The binder in this run covers a largely helical surface of SdpR, a bacterial transcriptional repressor, where aromatic and aliphatic side chains lie among charged ones. Every structure and binding effect described here is computed, and none is measured.

The target sequence: MSTEEKKPEEGGVAGETDAGSCDCDYRTLVGVFKALSDESRQKILLALEEEGEMRVADLVKRFHISQPTMSHHLGVLRNSGLVNDRREGQSVYYSVNRRWLSDCCGGYLSRFDFDED

The starting design, an 87-residue minibinder: SEAEELMKELRDFMKKARELVKAGDNKELVKAIEEFASKNSGAFYFLLFLLKVAARDSGKHSRFLRKVHRIYRRIWRRMLDRDRSSG

Predicted complex (target, then binder):
Amino acid sequence: MSTEEKKPEEGGVAGETDAGSCDCDYRTLVGVFKALSDESRQKILLALEEEGEMRVADLVKRFHISQPTMSHHLGVLRNSGLVNDRREGQSVYYSVNRRWLSDCCGGYLSRFDFDED
Amino acid sequence: SEAEELMKELRDFMKKARELVKAGDNKELVKAIEEFASKNSGAFYFLLFLLKVAARDSGKHSRFLRKVHRIYRRIWRRMLDRDRSSG
Repeated sequence: MSTEEKKPEEGGVAGETDAGSCDCDYRTLVGVFKALSDESRQKILLALEEEGEMRVADLVKRFHISQPTMSHHLGVLRNSGLVNDRREGQSVYYSVNRRWLSDCCGGYLSRFDFDED
Repeated sequence: SEAEELMKELRDFMKKARELVKAGDNKELVKAIEEFASKNSGAFYFLLFLLKVAARDSGKHSRFLRKVHRIYRRIWRRMLDRDRSSG
């Protein structure tokens, strides 16, 4: 079994058991920052946020990159918690994980606005 | 240590940005955003995306977040034009 993966992947972030326990701790935020250090992933995430849900095939067409490369980027984004996937028939759809981001990063941002200062 | 530095810089930037918005000092806000973006592209983009999501959800902080997001997006487009890492 390969140990190259940083975490037990989907189960640790996208799993249902973690849905209500998003602690936007220090390491989680660093992982998000690193996932977004790549320009292609930045553009992909914005496209998903603007369009809502998109199929991998539509992303490949829009970004003019190979499907394996797109799948890699989407995997990195998913493992960081930024996107979710779902399957419908033979299509795989990706979308922004808005609930997790709102709960986790919204809590972090509230530290700055705010009555504490 | 790299992670600690990023978190510190994000925290410092957000505090500065809030003060500049409260003071209505848009010229200095643009300058602060440009400085942050040039040093921290990943953290800059994360914050841009977070601000976009938060602005859509509306709330008591939405005016601050929308203003910062608007300026960020303008700067982000300029940086993408320079950083053509994938054509």

The start has no reliably predicted position on the target. Each variant adds mutations to the running best, and only an improvement is carried forward.

## R18A and D83P

Q: Verdict on R18A with D83P?

A: Predicted to be neutral. The binder loses a positive charge in helix 1 and a negative one in helix 4. Neither design docks convincingly, so there are no contacts to interpret.

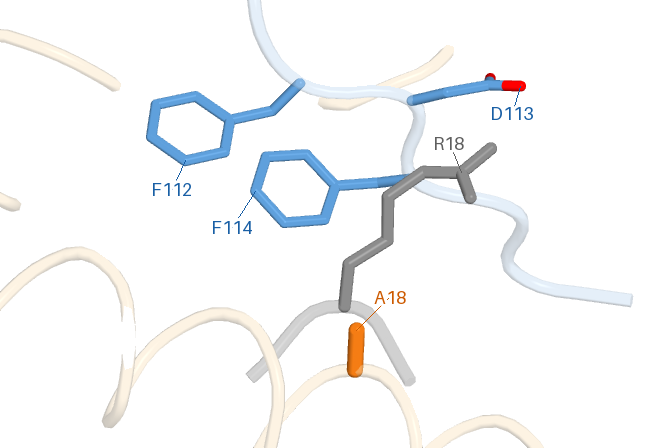
R18A near target F112, D113 and F114, with the old side chain gray, the new one orange and target residues blue. Each close-up shows one of several predicted models, with close polar atoms joined by dashes; the text follows the consensus of the predictions, so the two can differ.

## R18N and Y45R

Q: Is predicted binding enhanced by R18N with Y45R?

A: No, it is diminished. Helix 1 trades a charge for an amide, and helix 3 an aromatic ring for a charge. With placement still uncertain, contacts cannot explain the drop.

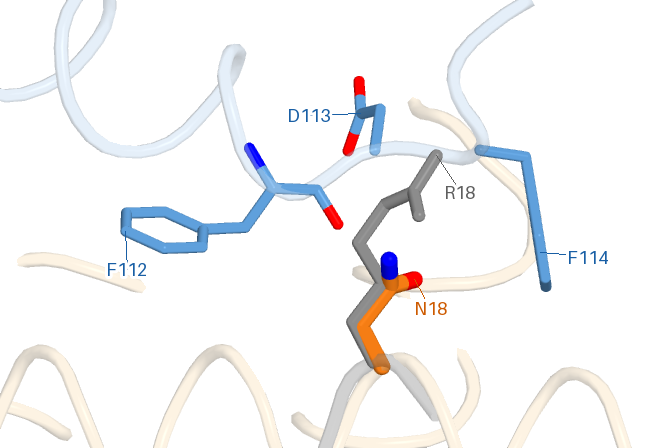
R18N near target F112, D113 and F114, with the old binder laid onto the new pose.

## R11N and L50I

Q: What are R11N and L50I likely to do to binding?

A: Likely enhance it, and this becomes the running best. A defined interface appears. In binder helix 1, N11 hydrogen bonds to target Y108, while I50 in helix 3 nestles against target C105, Y108 and L109. A short polar group and a branched hydrocarbon plausibly suit the two characters of that tyrosine, though their effects cannot be separated.

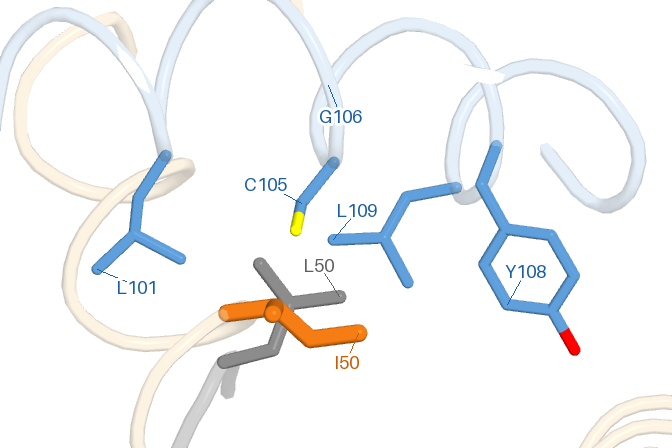
L50I beside target C105, Y108 and L109.

## M7I and R56F

Q: Do M7I and R56F weaken or strengthen the predicted grip?

A: Neither, it is essentially unchanged. Binder M7 touches target Y26, L29, F33 and Y108; isoleucine keeps Y26 and F33 and adds V30, but gives up the others. R56F removes a positive charge near target R98 without making a lasting contact, and binder E4 leaves target Y26. Gains and losses may cancel.

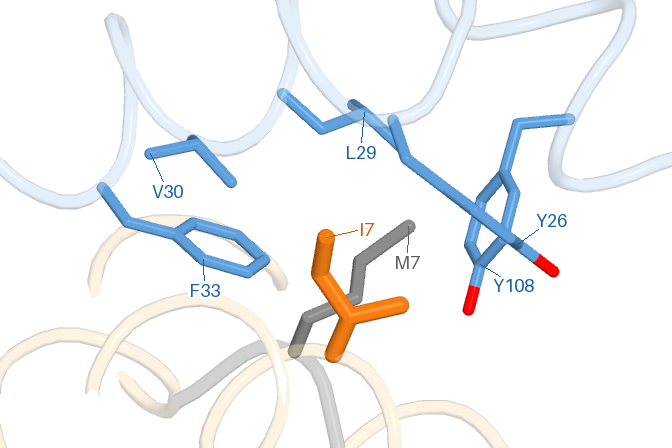
M7I among target Y26, L29, V30, F33 and Y108.

## L10S and L51M

Q: Where does the L10S, L51M variant stand relative to the running best?

A: Ahead in predicted binding, so it takes over. Binder L10 rests against target Y108, whereas serine hydrogen bonds to it and touches target F33. Binder M51 keeps the leucine's contact with target L109. Binder N11 and F46 also gain contacts with target F112 and Y108, respectively, suggesting a closer fit around the tyrosine.

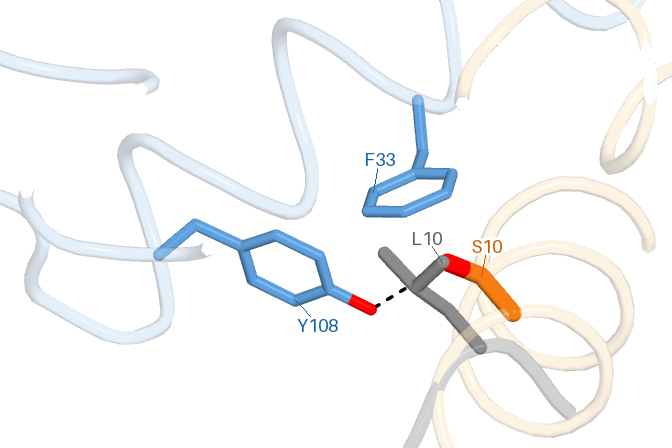
L10S beside target F33 and Y108.

## M7Q and F46D

Q: Verdict on M7Q with F46D?

A: Strongly detrimental in the prediction, and the binder no longer finds a dependable position. Binder M7 had covered target Y26, L29 and F33, and binder F46 had covered target V32, F33, L36 and Y108. An amide and a carboxylate are probably costly to bury on such a greasy surface, though either could be the main culprit.

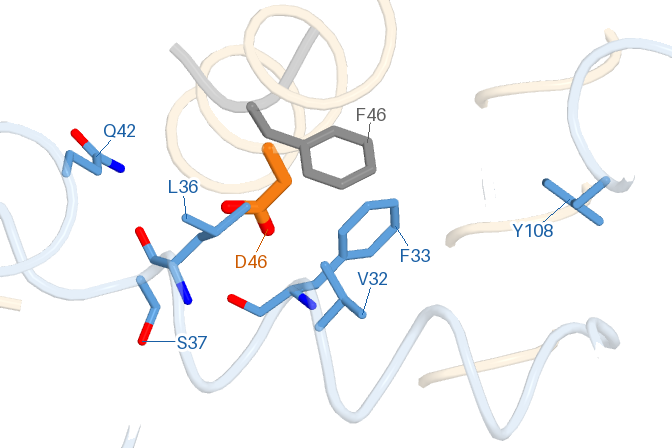
F46D among target V32, F33, L36 and Y108.

## M7F, S10M and N11R

Q: Is predicted binding enhanced by M7F, S10M and N11R?

A: No, it is greatly diminished, and the docking becomes uncertain. Binder M7 had lain against target Y26, L29 and F33, while binder S10 and N11 both hydrogen bonded to target Y108. Replacing those small polar residues with long ones may disrupt that arrangement, and R11 also belongs to the poorly docked start. No single mutation is isolated.

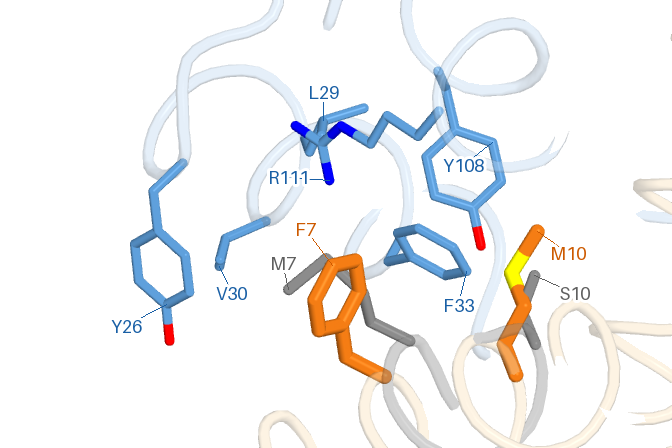
M7F and S10M near target Y26, F33 and Y108, with the variant laid onto the earlier design's pose.

## N11F, K15Q and S62Y

Q: What are N11F, K15Q and S62Y likely to do to binding?

A: Likely diminish it sharply, with no trustworthy placement left. Binder N11 had hydrogen bonded to target Y108, K15 had leaned on target F112, and loop residue S62 had hydrogen bonded to target D113. Phenylalanine cannot replace the amide's bonding. A second large drop involving position 11 hints that asparagine matters, although other mutations accompany it both times.

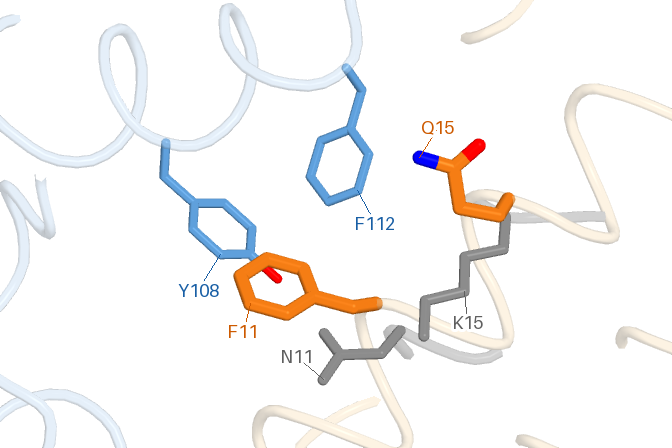
N11F and K15Q beside target Y108 and F112.

## M14I and L47I

Q: Do M14I and L47I weaken or strengthen the predicted grip?

A: They weaken it. Binder position 14 extends from target F112 to Y108 and F114 as well, but position 47 loses its faint contact with target Y108 and L109. Binder R18 swaps its contact with target F112 for a hydrogen bond to the target D113 backbone, and binder V21 and K22 leave target F114. The branched isoleucines may shift helix 1, costing more than they add.

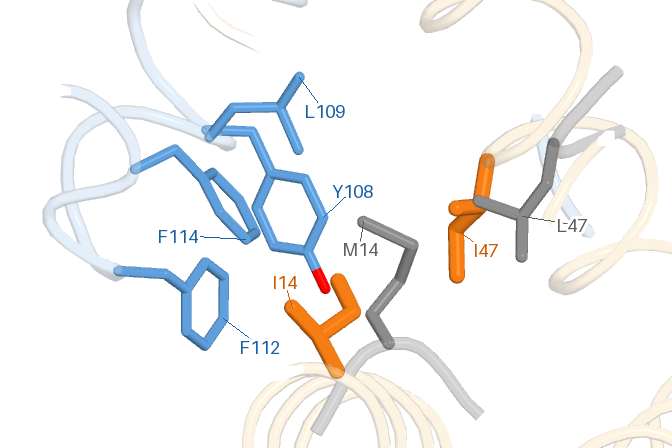
M14I and L47I near target Y108, L109, F112 and F114.

## A3Y, M7F and K15L

Q: Where does the A3Y, M7F, K15L variant stand relative to the running best?

A: Ahead in predicted binding, and all three are kept. Binder position 3 moves from target F33 and K34 to Y26 and V30, hydrogen bonding to target R111. Binder F7 retains target L29 and F33 and trades Y26 for V30 and Y108, while L15 still meets target F112. Binder E2 gains a salt bridge to target K34, although E4 loses its hydrogen bond to target Y26.

The new rings plausibly cover this hydrophobic patch more fully. M7F is evidently tolerated here, which points toward S10M or N11R in the earlier collapse.

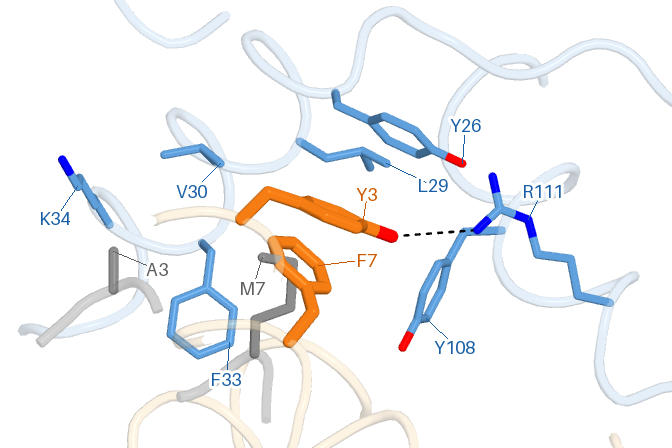
M7F and A3Y among target Y26, L29, V30, F33, Y108 and R111.

## G59R and R63K

Q: Verdict on G59R with R63K?

A: Neutral, by prediction. Binder loop position 59 makes no persistent contact as either residue, and position 63 in helix 4 only loses a glancing touch on target D117. Little changes at the interface.

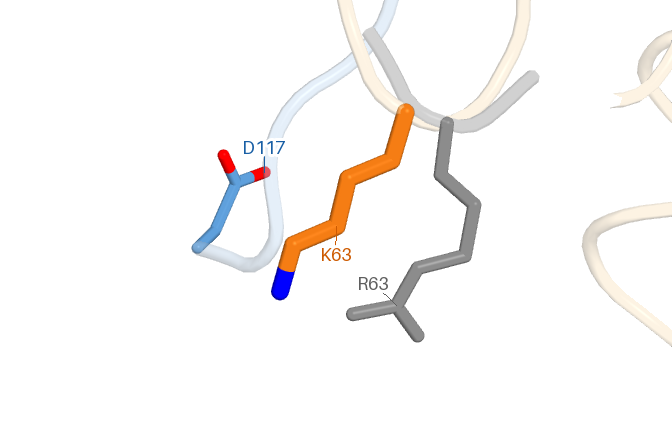
R63K near target D117.

## L6Q, K8E and S41R

Q: Is predicted binding enhanced by L6Q, K8E and S41R?

A: Yes, and this is the new running best. Binder E8 hydrogen bonds to target Y26, where lysine made no lasting contact. Binder Q6 keeps target F33 but releases V30 and K34, and position 41 stays uninvolved. Binder Y3 shifts from target Y26 to F33 and K34, while E4 settles against Y26. The new hydrogen bond may help, but the binder also loses its E2 salt bridge and S10 hydrogen bond, so contacts explain the gain only partly.

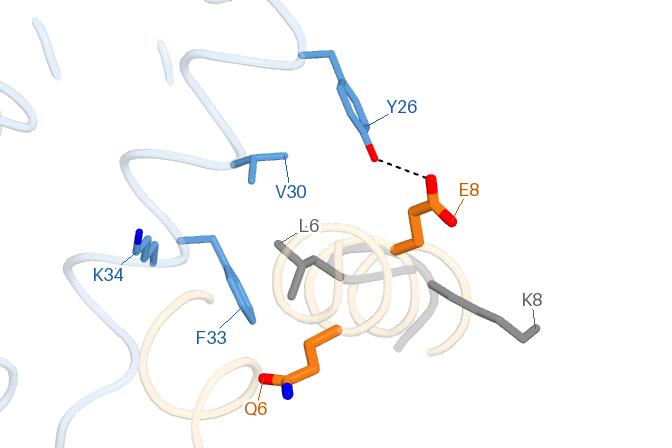
L6Q and K8E near target Y26, V30, F33 and K34.

## Y45G and V53I

Q: What are Y45G and V53I, both in helix 3, likely to do to binding?

A: Likely diminish it. Binder Y45 spans target S37, D38, E39 and Q42, whereas glycine only grazes Q42. Binder I53 keeps the valine's contacts with target L101 and S102 and adds E49, while binder L65 leaves target D113. Glycine is the likelier cause, since it strips away surface and tends to destabilize helices.

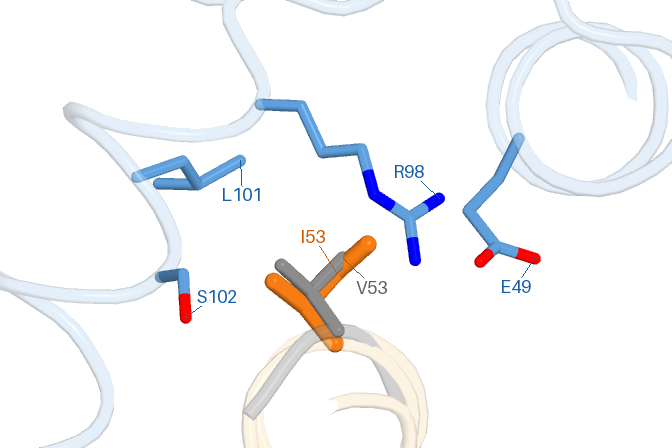
V53I near target E49, R98, L101 and S102.

## E4S and V53I

Q: Do E4S and V53I weaken or strengthen the predicted grip?

A: Neither. Binder S4 only brushes target Y26 and V30, which glutamate contacted more fully, and I53 meets target L101 and S102 just as valine does. V53I appears tolerated, strengthening the case against Y45G in the previous variant.

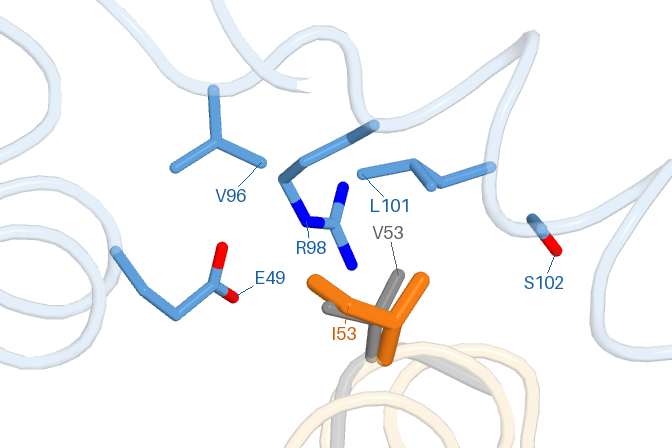
V53I beside target L101 and S102, with E49, V96 and R98 nearby.

## A54V and G59R

Q: Where does the A54V, G59R variant stand relative to the running best?

A: Ahead in predicted binding, so both are carried forward. In binder helix 3, A54 only skims target S102 and L109, while valine sits firmly against L109. Binder R59 now forms a salt bridge with target D103, despite approaching the like-charged target R99. Binder F49 gains target E49, and L65 loses target D113. G59R brought no gain in an earlier variant, so the valine or the changed background may be what makes the difference.

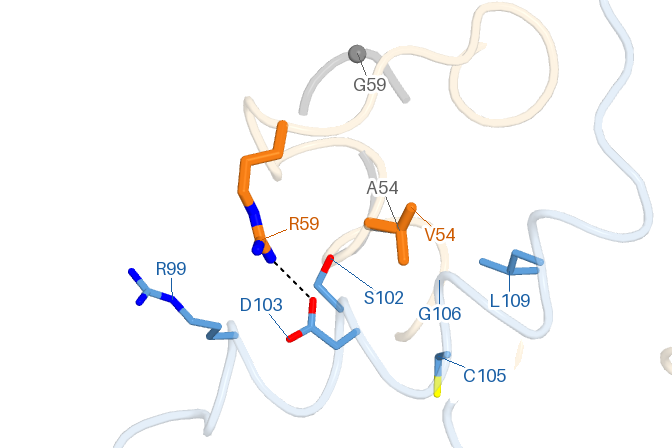
A54V and G59R near target R99, S102, D103 and L109.

## A55I and G87Q

Q: Verdict on A55I with G87Q?

A: Computed to be neutral. Neither binder position, one in helix 3 and one at the chain's end, engages the target before or after. Binder V54 picks up target C105, to no evident benefit.

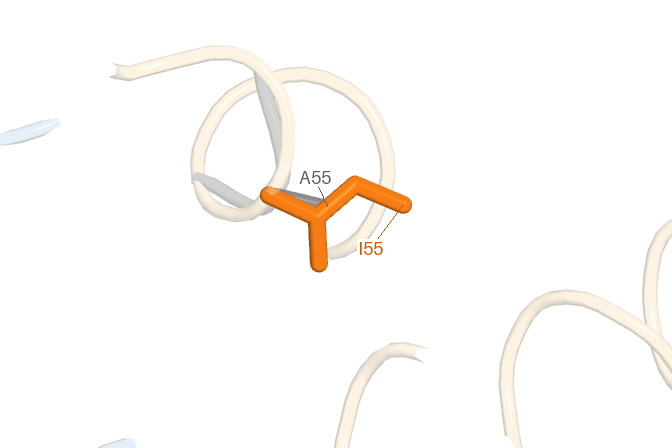
A55I, with no target residue close enough to draw.

## F49T, K52R and A55I

Q: Is predicted binding enhanced by F49T, K52R and A55I?

A: No, it is essentially unaltered. Binder F49 reaches target L36, L45, L46, E49, L82, V96 and L101, but threonine keeps only L36. K52R moves a salt bridge from target E50 to E49, and binder position 55 remains out of contact. Binder V54 gains target C105, while Y45 loses target S37 and R59 loses its salt bridge. The contacts do not explain why so much loss costs so little.

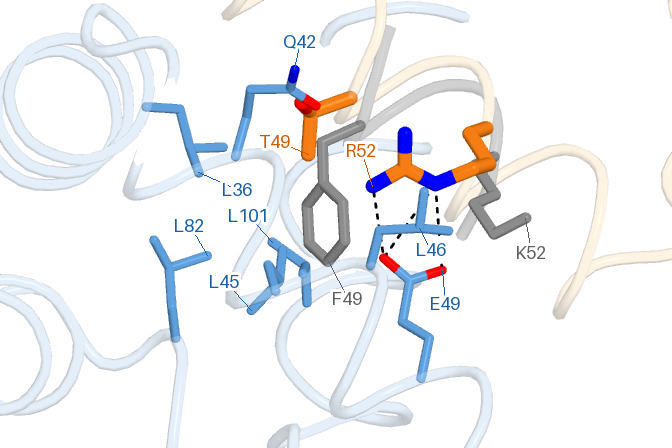
F49T and K52R near target L36, L45, L46, E49, L82 and L101.

## What this target wants

The overall best is the variant that adds A54V and G59R. It has a confidently modelled interface and is predicted to bind far better than the start.

Its sequence: SEYEEQFEESNDFMLKARELVKAGDNKELVKAIEEFASKNRGAFYFLLFIMKVVARDSRKHSRFLRKVHRIYRRIWRRMLDRDRSSG

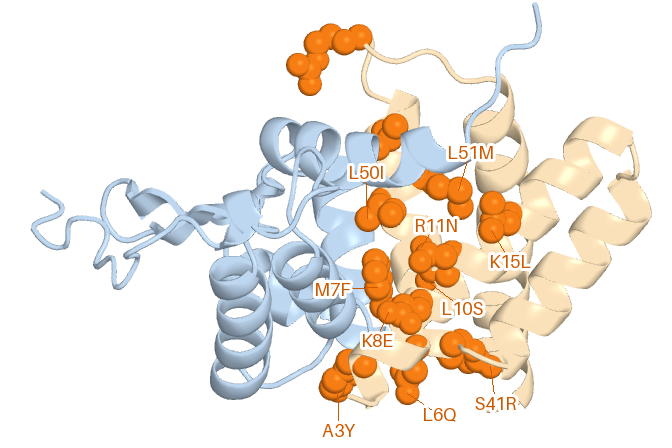
The whole final complex, with the target pale blue, the binder pale orange and side chains that differ from the start as orange spheres.

The predictions favor a hydrophobic interface carried by binder helices 1 and 3. Aromatic Y3, F7 and F46 surround target F33, with F7 and F46 also reaching target Y108. Nonpolar I50, M51 and V54 cover target L109, while M14 and L15 meet target F112. Binder Y45 supplies a broad ring across target S37, D38, E39 and Q42. Binder F49 has extensive contacts, yet appears replaceable.

Polar side chains are favored where they find partners: binder N11 with target Y108, E8 with target Y26, and R59 with target D103. Small serine at binder position 10 also accompanies a gain.

Most mutations are tested in groups, so individual assignments remain inferences. The predictions argue against polar replacements at binder positions 7 and 46 together, bulky residues at 11, glycine at 45 and paired isoleucines at 14 and 47. Extra bulk at positions that stay clear of the target, such as 55 and 87, brings no predicted gain.